# Design review: a nanobody against a Bro-N domain

## The surface around the glutamate

A lone glutamate stands out on this site, the only acidic residue in a patch made mostly of greasy side chains. It sits on a helix, beside a leucine and a tyrosine. Nearby lie a second helix and several strands rich in phenylalanine, valine and isoleucine, with one lysine at the edge. The target is a Bro-N domain-containing protein from Clostridium, and the chain shown may be only one domain of it.

Target sequence: MNNLQIFKNHEFGEIRTIQNENVIWFIGKDVAKCLGYKDTDQSLRNHVDSEDKLTRKIDGAGQSRKMTIINESGLYSLG

The binder is a nanobody, a single antibody domain that makes contact through three loops (CDR1, CDR2 and CDR3) and some framework residues. Both chains are numbered sequentially, not by an antibody scheme.

Starting nanobody: DVQLVESGGGLVQPGGSLRLSCAASESYIRNRNTAWYRQGPGEQRELVAVIIGRGLTFYADSVKGRFTISRDNAKNMVYLLMSNLRPEDTAVYYCNRINAEPWGQGTQVTVSS

Predicted complex (target, then binder):
């Protein structure tokens, strides 16, 4: 994971992104929370096709956790 | 045949403002997620603002509070209003769908230093 960036909406919260070279992925839980889903894991399972998401180990705040990342098609599917 | 055309760049003084425009074809309207990227000299292209879904906007921390992305569906336009510009905002700015190709020619923004 080359770059972790936080993108912010003043009203709905933050979305973490991961960029390597030419591809940007979004932390799915962050997107789902910003869109108002109560059960973010369920929303990703139900609305995002398997080809539009990946599980990746993400280092943050001194912890490493597996997280679902989604591409642009996955972002569209949740919205 | 160019599907996305960036415009509105130019030379501005630090603290100044500029509005960039992104003109799109009909296929662009059907794809509701649009992003502005920038690429400074010797740097990788970076995402600076995105508008998704029904109009939720998100910004990189480096531009939050200074840049505003907006969409005018009637005109098939997406804009980036940049205010309080700094020399480090100097870059070629591109609009595109997220992770899409091809890239347009971009529009140069130069903030004098």
């Amino acid at each position: 994971m080359n770059n972790l960036q936080i993108f912010k909406n003043h009203e709905f919260g933050e979305i973490r992104t991961i960029q390597n070279e030419n591809v940007i992925w979004f932390i799915g839980k962050d997107v789902a929370k910003c869109l108002g889903y109560k059960d973010t894991d369920q929303s990703l399972r139900n609305h995002v096709d398997s080809e539009d998401k990946l599980t990746r180990k993400i280092d943050g705040a001194g912890q490493s956790r597996k997280m679902t990342i989604i591409n642009e098609s996955g972002l569209y599917s949740l919205g | 045949d160019v599907q996305l055309v960036e415009s509105g760049g130019g030379l501005v003084q630090p603290g100044g403002s500029l509005r960039l425009s992104c003109a799109a074809s009909e296929s662009y309207i059907r794809n509701r997620n649009t992003a502005w990227y920038r690429q400074g000299p010797g740097e990788q292209r970076e995402l600076v603002a995105v508008i998704i879904g029904r109009g939720l906007t998100f910004y990189a921390d480096s531009v939050k509070g200074r840049f505003t992305i907006s969409r005018d569906n009637a005109k098939n336009m997406v804009y980036l209003l940049m205010s309080n510009l700094r020399p480090e905002d100097t870059a070629v700015y591109y609009c595109n769908r997220i992770n899409a190709e091809p890239w347009g020619q971009g529009t140069q923004v130069t903030v004098s230093s």

The glutamate is Glu72. In the starting model, the binder's Asn33 in CDR1 hydrogen-bonds to it, and Ile98 in CDR3 packs against it. CDR2 covers the target's strands, with Phe58 set among Phe7, Lys8, Asn9, Ile15 and Cys34. Structures and outcomes alike are predictions, computed from modelled complexes of target and binder; nothing here is measured.

## CDR2 and the tip of CDR3

The first mutant carries R54K, in CDR2. Arg54 has no steady contact with the target in the starting model. The predicted effect is neutral, and the starting design remains the running best. Lys54 makes no steady contact either, which fits a swap of one positively charged side chain for another away from the target.

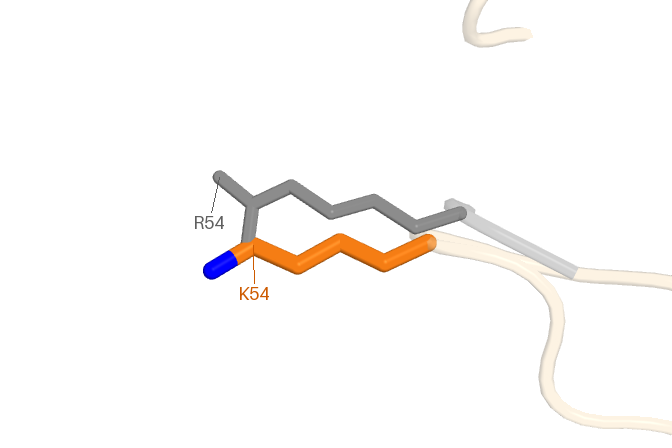
Close-up of R54K, with the old side chain in gray and the new one in orange; target residues would be blue, but none is close enough to be drawn. The close-ups each come from a single predicted structure, whose polar contacts are dashed; the description keeps to bonds found in a majority of the models.

The next substitution is N99D, in CDR3. Asn99 packs against the target's Val23 and Ile24, and its side chain hydrogen-bonds to the backbone of Ile24. The modelled interface deteriorates, so Asn99 stays. The model does not settle on a placement for the mutant, so its new contacts cannot be read. A likely reason is the negative charge that aspartate brings to a greasy stretch of strand.

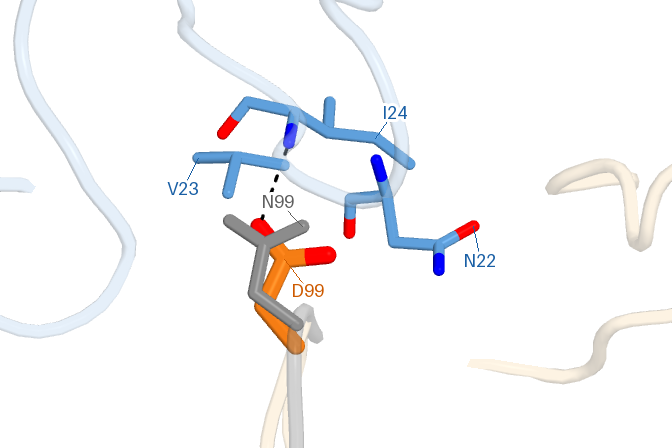
Close-up of N99D beside the target's Asn22, Val23 and Ile24.

T57H and Y59F come together in one mutant. Both positions are in CDR2, and both meet the target through their backbones: Thr57 hydrogen-bonds to Asn9, and Tyr59 pairs with the backbone of Lys8. The predicted effect is negative, and the mutant is set aside. Its placement is again uncertain, and the pairing leaves open which substitution does the harm.

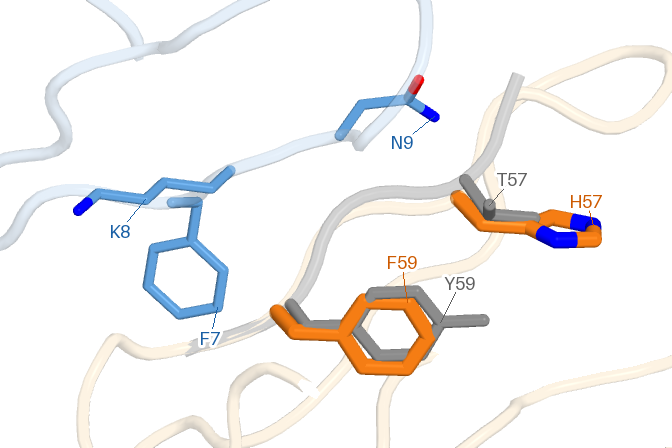
Close-up of T57H and Y59F beside the target's Phe7, Lys8 and Asn9.

## CDR1 over the helices

N33W changes the CDR1 residue that hydrogen-bonds to Glu72 and also packs on Glu72 and Leu75. The modelled interface improves, and N33W enters the running best. Trp33 gives up Glu72 and packs instead on Ile15, Phe26, Val31 and Leu75. Nearby, Arg54 now reaches Leu35, while Ile52 loses its packing on Leu75. The probable gain is a large aromatic surface among greasy residues, where asparagine offers a small polar one.

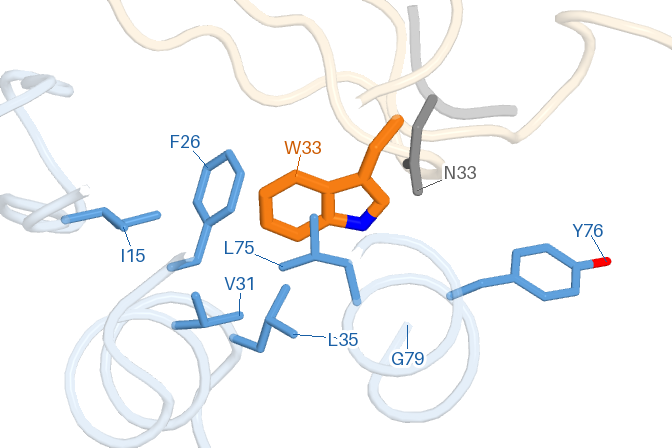
Close-up of N33W beside the target's Ile15, Phe26, Val31, Leu35, Leu75, Tyr76 and Gly79.

The neighbouring residue changes in the next mutant, T34A. Thr34 has no steady contact with the target. The predicted effect is positive, and T34A is carried forward with Trp33. Ala34 does not touch the target either, and the only recorded shift is that Arg54 no longer packs on Leu35. The contacts do not explain this gain.

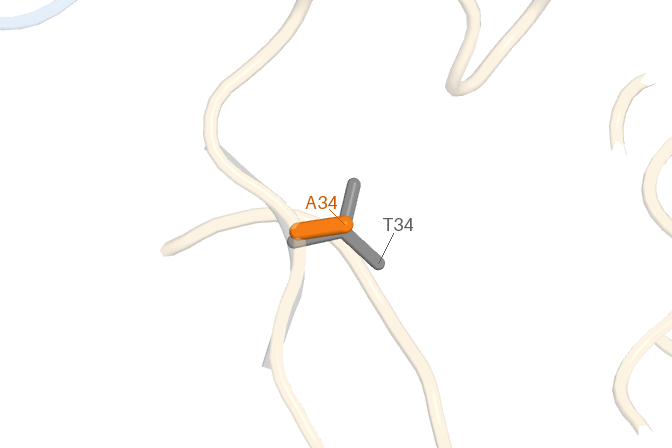
Close-up of T34A, with no target residue close enough to be drawn.

## CDR3 and CDR2 against the strands

N99E returns to the CDR3 asparagine that packs on Val23 and Ile24 and hydrogen-bonds to the backbone of Ile24. Here the modelled interface deteriorates sharply, and the running best keeps Asn99. No reliable placement emerges for the mutant. Glutamate brings the same negative charge as aspartate on a longer side chain, and both features may count against it.

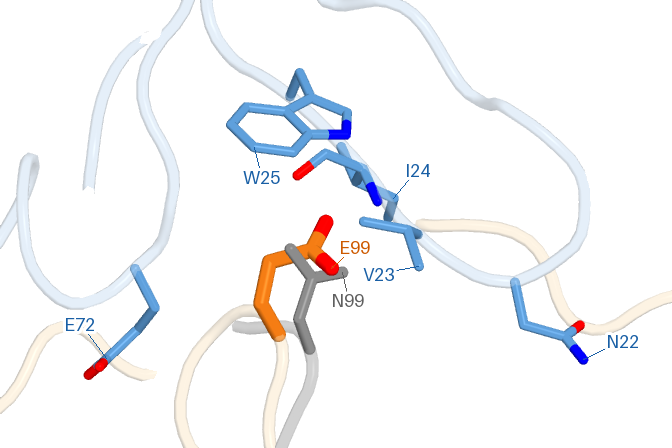
Close-up of N99E, laid onto the earlier design's pose, beside the target's Asn22, Val23, Ile24, Trp25 and Glu72.

Another mutant combines F58L and Y59I in CDR2. Phe58 packs on Phe7, Lys8, Asn9, Ile15 and Cys34, while Tyr59 pairs with Lys8 through its backbone. The predicted effect is strongly negative, and neither substitution is kept. The mutant has no dependable pose. Both changes remove an aromatic ring, which may matter, but the pair cannot show which loss weighs more.

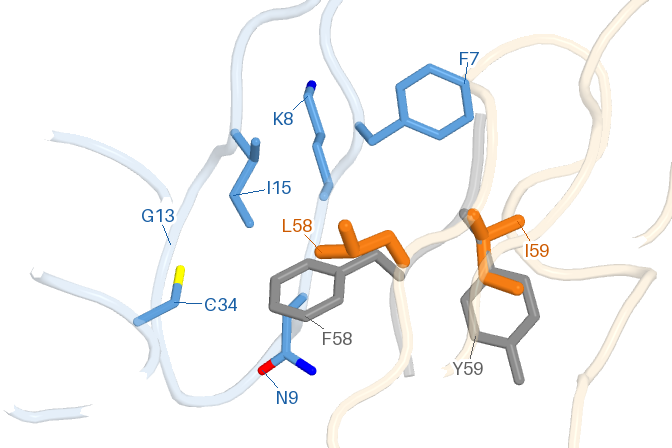
Close-up of F58L and Y59I beside the target's Phe7, Lys8, Asn9, Gly13, Ile15 and Cys34.

T57Y replaces the CDR2 threonine whose backbone hydrogen-bonds to Asn9. The modelled interface deteriorates by a wide margin, and Thr57 remains in the running best. The new contacts are too uncertain to describe. Tyrosine is much bulkier than threonine, so crowding is a plausible cause.

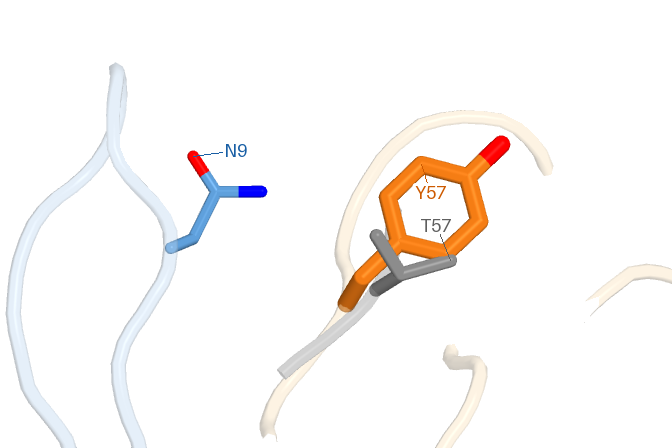
Close-up of T57Y, laid onto the earlier design's pose, beside the target's Asn9.

N99I puts a greasy side chain at the CDR3 position next to Val23 and Ile24, where Asn99 both packs and hydrogen-bonds to the backbone of Ile24. The predicted effect is heavily negative, and the asparagine stays. Once more the model finds no trustworthy placement. Isoleucine suits greasy neighbours but cannot make a side-chain hydrogen bond, so the loss of that bond is a reasonable suspect.

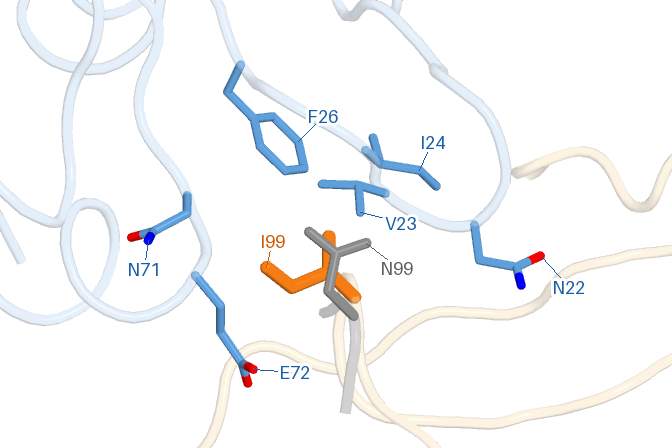
Close-up of N99I beside the target's Asn22, Val23, Ile24, Phe26, Asn71 and Glu72.

## CDR2 between helix and strand

I52S and T57P arrive together. In the running best, Ile52 only grazes Leu35 and Gly79, and the backbone of Thr57 hydrogen-bonds to Asn9. The modelled interface improves greatly, and both substitutions join the running best. Ser52 still only grazes the same two residues, and Pro57 keeps the backbone bond to Asn9. Elsewhere, Trp33 now packs on Leu35, and Phe58 on Phe12. These contact changes look modest beside so large a predicted gain, and nothing separates the contributions of the two substitutions.

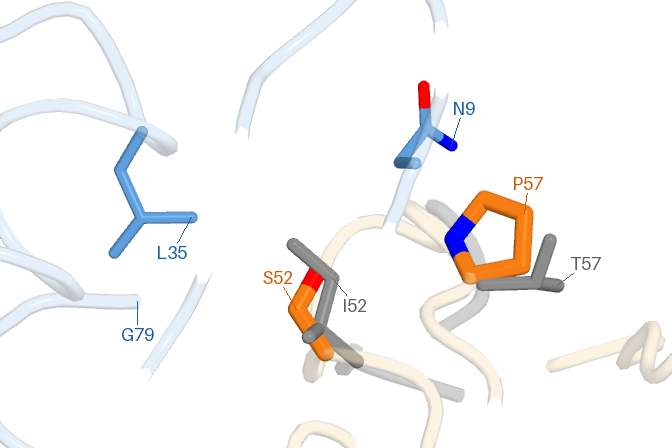
Close-up of I52S and T57P beside the target's Asn9, Leu35 and Gly79.

R54E reverses the charge at a CDR2 position that now has a role: the Arg54 side chain hydrogen-bonds to the backbones of Leu35 and Leu78. The predicted effect is close to nil, and the running best keeps its arginine. Glu54 merely brushes Gly79, and Phe58 loses its packing on Phe12. The contacts alone would suggest a cost, so the arginine's hydrogen bonds may count for little in the prediction.

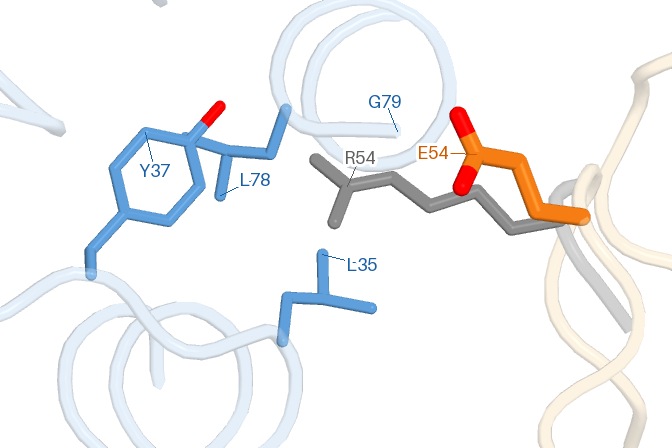
Close-up of R54E beside the target's Leu35, Tyr37, Leu78 and Gly79.

F58Y alters the CDR2 phenylalanine that packs on Phe7, Lys8, Asn9, Phe12, Ile15 and Cys34. The modelled interface deteriorates, and Phe58 stays. Tyr58 keeps all of those contacts except Phe12. The likely problem is its added polar hydroxyl group in a largely greasy pocket.

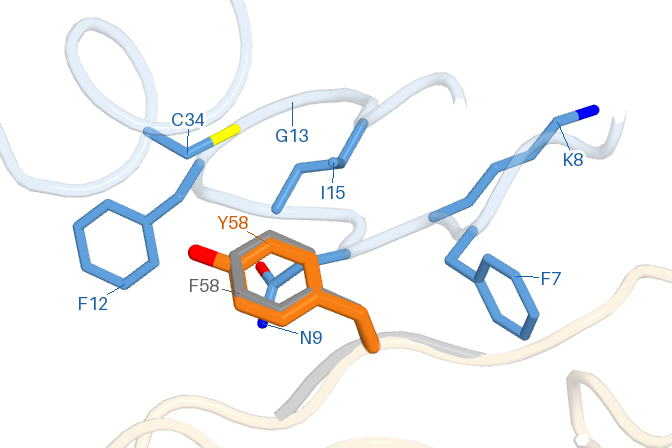
Close-up of F58Y beside the target's Phe7, Lys8, Asn9, Phe12, Gly13, Ile15 and Cys34.

## Both sides of the contact

The next mutant pairs R32L, in CDR1, with the same F58Y. Arg32 forms a salt bridge with Glu72 and packs on Tyr76, while Phe58 fills the pocket just described. The predicted effect is strongly negative, and the running best is unchanged. Leu32 still packs on Tyr76 but loses the salt bridge, although the binder's Arg97 now packs on Glu72. Since F58Y alone costs less, R32L appears to add harm of its own, probably by removing the positive charge opposite Glu72.

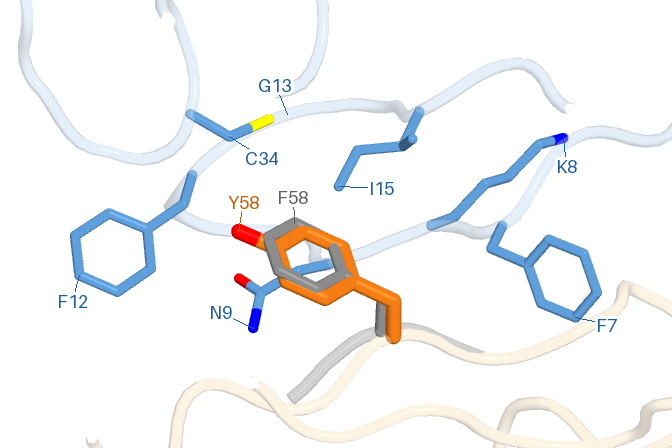
Close-up of F58Y in the mutant that also carries R32L, beside the target's Phe7, Lys8, Asn9, Phe12, Gly13, Ile15 and Cys34.

W33F trims the CDR1 tryptophan, which packs on Ile15, Val31, Leu35 and Leu75 and hydrogen-bonds through its side chain to the backbone of Leu75. The modelled interface deteriorates, and Trp33 is retained. Phe33 packs on Leu75 alone, and Phe58 loses Phe12. A smaller ring that cannot hydrogen-bond seems a poorer match here.

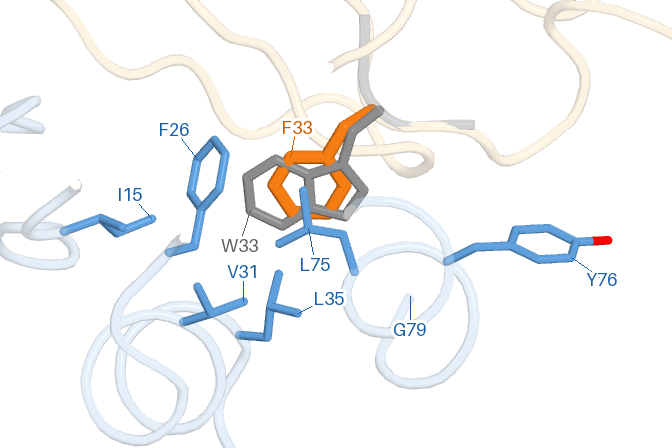
Close-up of W33F beside the target's Ile15, Phe26, Val31, Leu35, Leu75, Tyr76 and Gly79.

R54V and F58P share a CDR2 mutant. Arg54 hydrogen-bonds to the backbones of Leu35 and Leu78, and Phe58 holds its six-residue pocket. The predicted effect is severely negative, and neither substitution is adopted. Val54 has no steady contact, and Pro58 keeps only a backbone hydrogen bond to Asn9. Pro57 shifts onto Phe12 and Cys34, and Tyr59 onto Phe7, while Trp33 loses its hydrogen bond and Leu56 its packing on Phe12. Losing the aromatic ring at 58 probably contributes, though the pair does not isolate it.

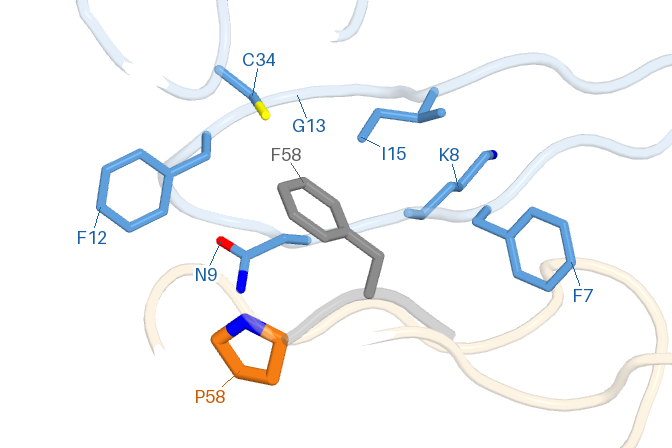
Close-up of F58P in the mutant that also carries R54V, beside the target's Phe7, Lys8, Asn9, Phe12, Gly13, Ile15 and Cys34.

L56Q changes a CDR2 leucine that packs on Phe12. The modelled interface holds level, and Leu56 stays in the running best. Gln56 still packs on Phe12 and adds a side-chain hydrogen bond to the backbone of Cys34. The new bond may offset the loss of a greasier side chain.

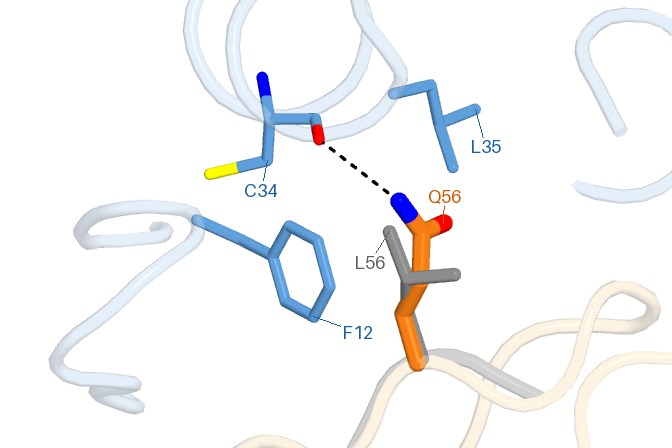
Close-up of L56Q beside the target's Phe12, Cys34 and Leu35.

## What the site wants from a binder

The overall best design is the one carrying N33W, T34A, I52S and T57P, and its modelled interface is far better than that of the starting nanobody.

Final nanobody: DVQLVESGGGLVQPGGSLRLSCAASESYIRNRWAAWYRQGPGEQRELVAVISGRGLPFYADSVKGRFTISRDNAKNMVYLLMSNLRPEDTAVYYCNRINAEPWGQGTQVTVSS

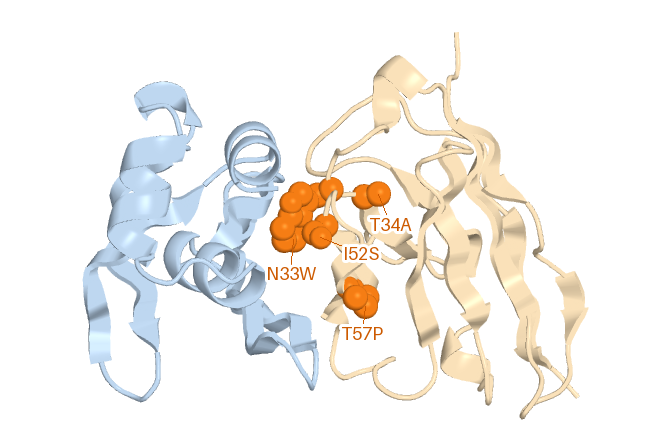
The whole final complex, with the target in pale blue, the binder in pale orange and the side chains that differ from the start as orange spheres.

The predictions favor a broad aromatic residue at 33, where tryptophan beats both asparagine and phenylalanine, set against Ile15, Val31, Leu35 and Leu75. They favor phenylalanine at 58: tyrosine is worse on its own, and leucine and proline fail in pairs. At 99 they favor asparagine, small, polar and uncharged, over either acid or isoleucine. A positive charge at 32 appears to suit Glu72, though its loss is seen only alongside F58Y.

Position 57 calls for more caution. Tyrosine is strongly disfavored, and histidine does poorly alongside Y59F. Proline belongs to the most favorable pair, but its share of that gain, like that of Ser52, is unknown. Tyr59 is best left alone for now, since it changes only in losing pairs. Alanine at 34 helps for no visible reason. Positions 54 and 56 look more tolerant: lysine was neutral at 54 before the arginine had contacts, glutamate was neutral there later, and glutamine was neutral at 56. Above all, the predictions warn against acids at 99, bulk at 57 and any trimming of the aromatic side chains at 33 and 58.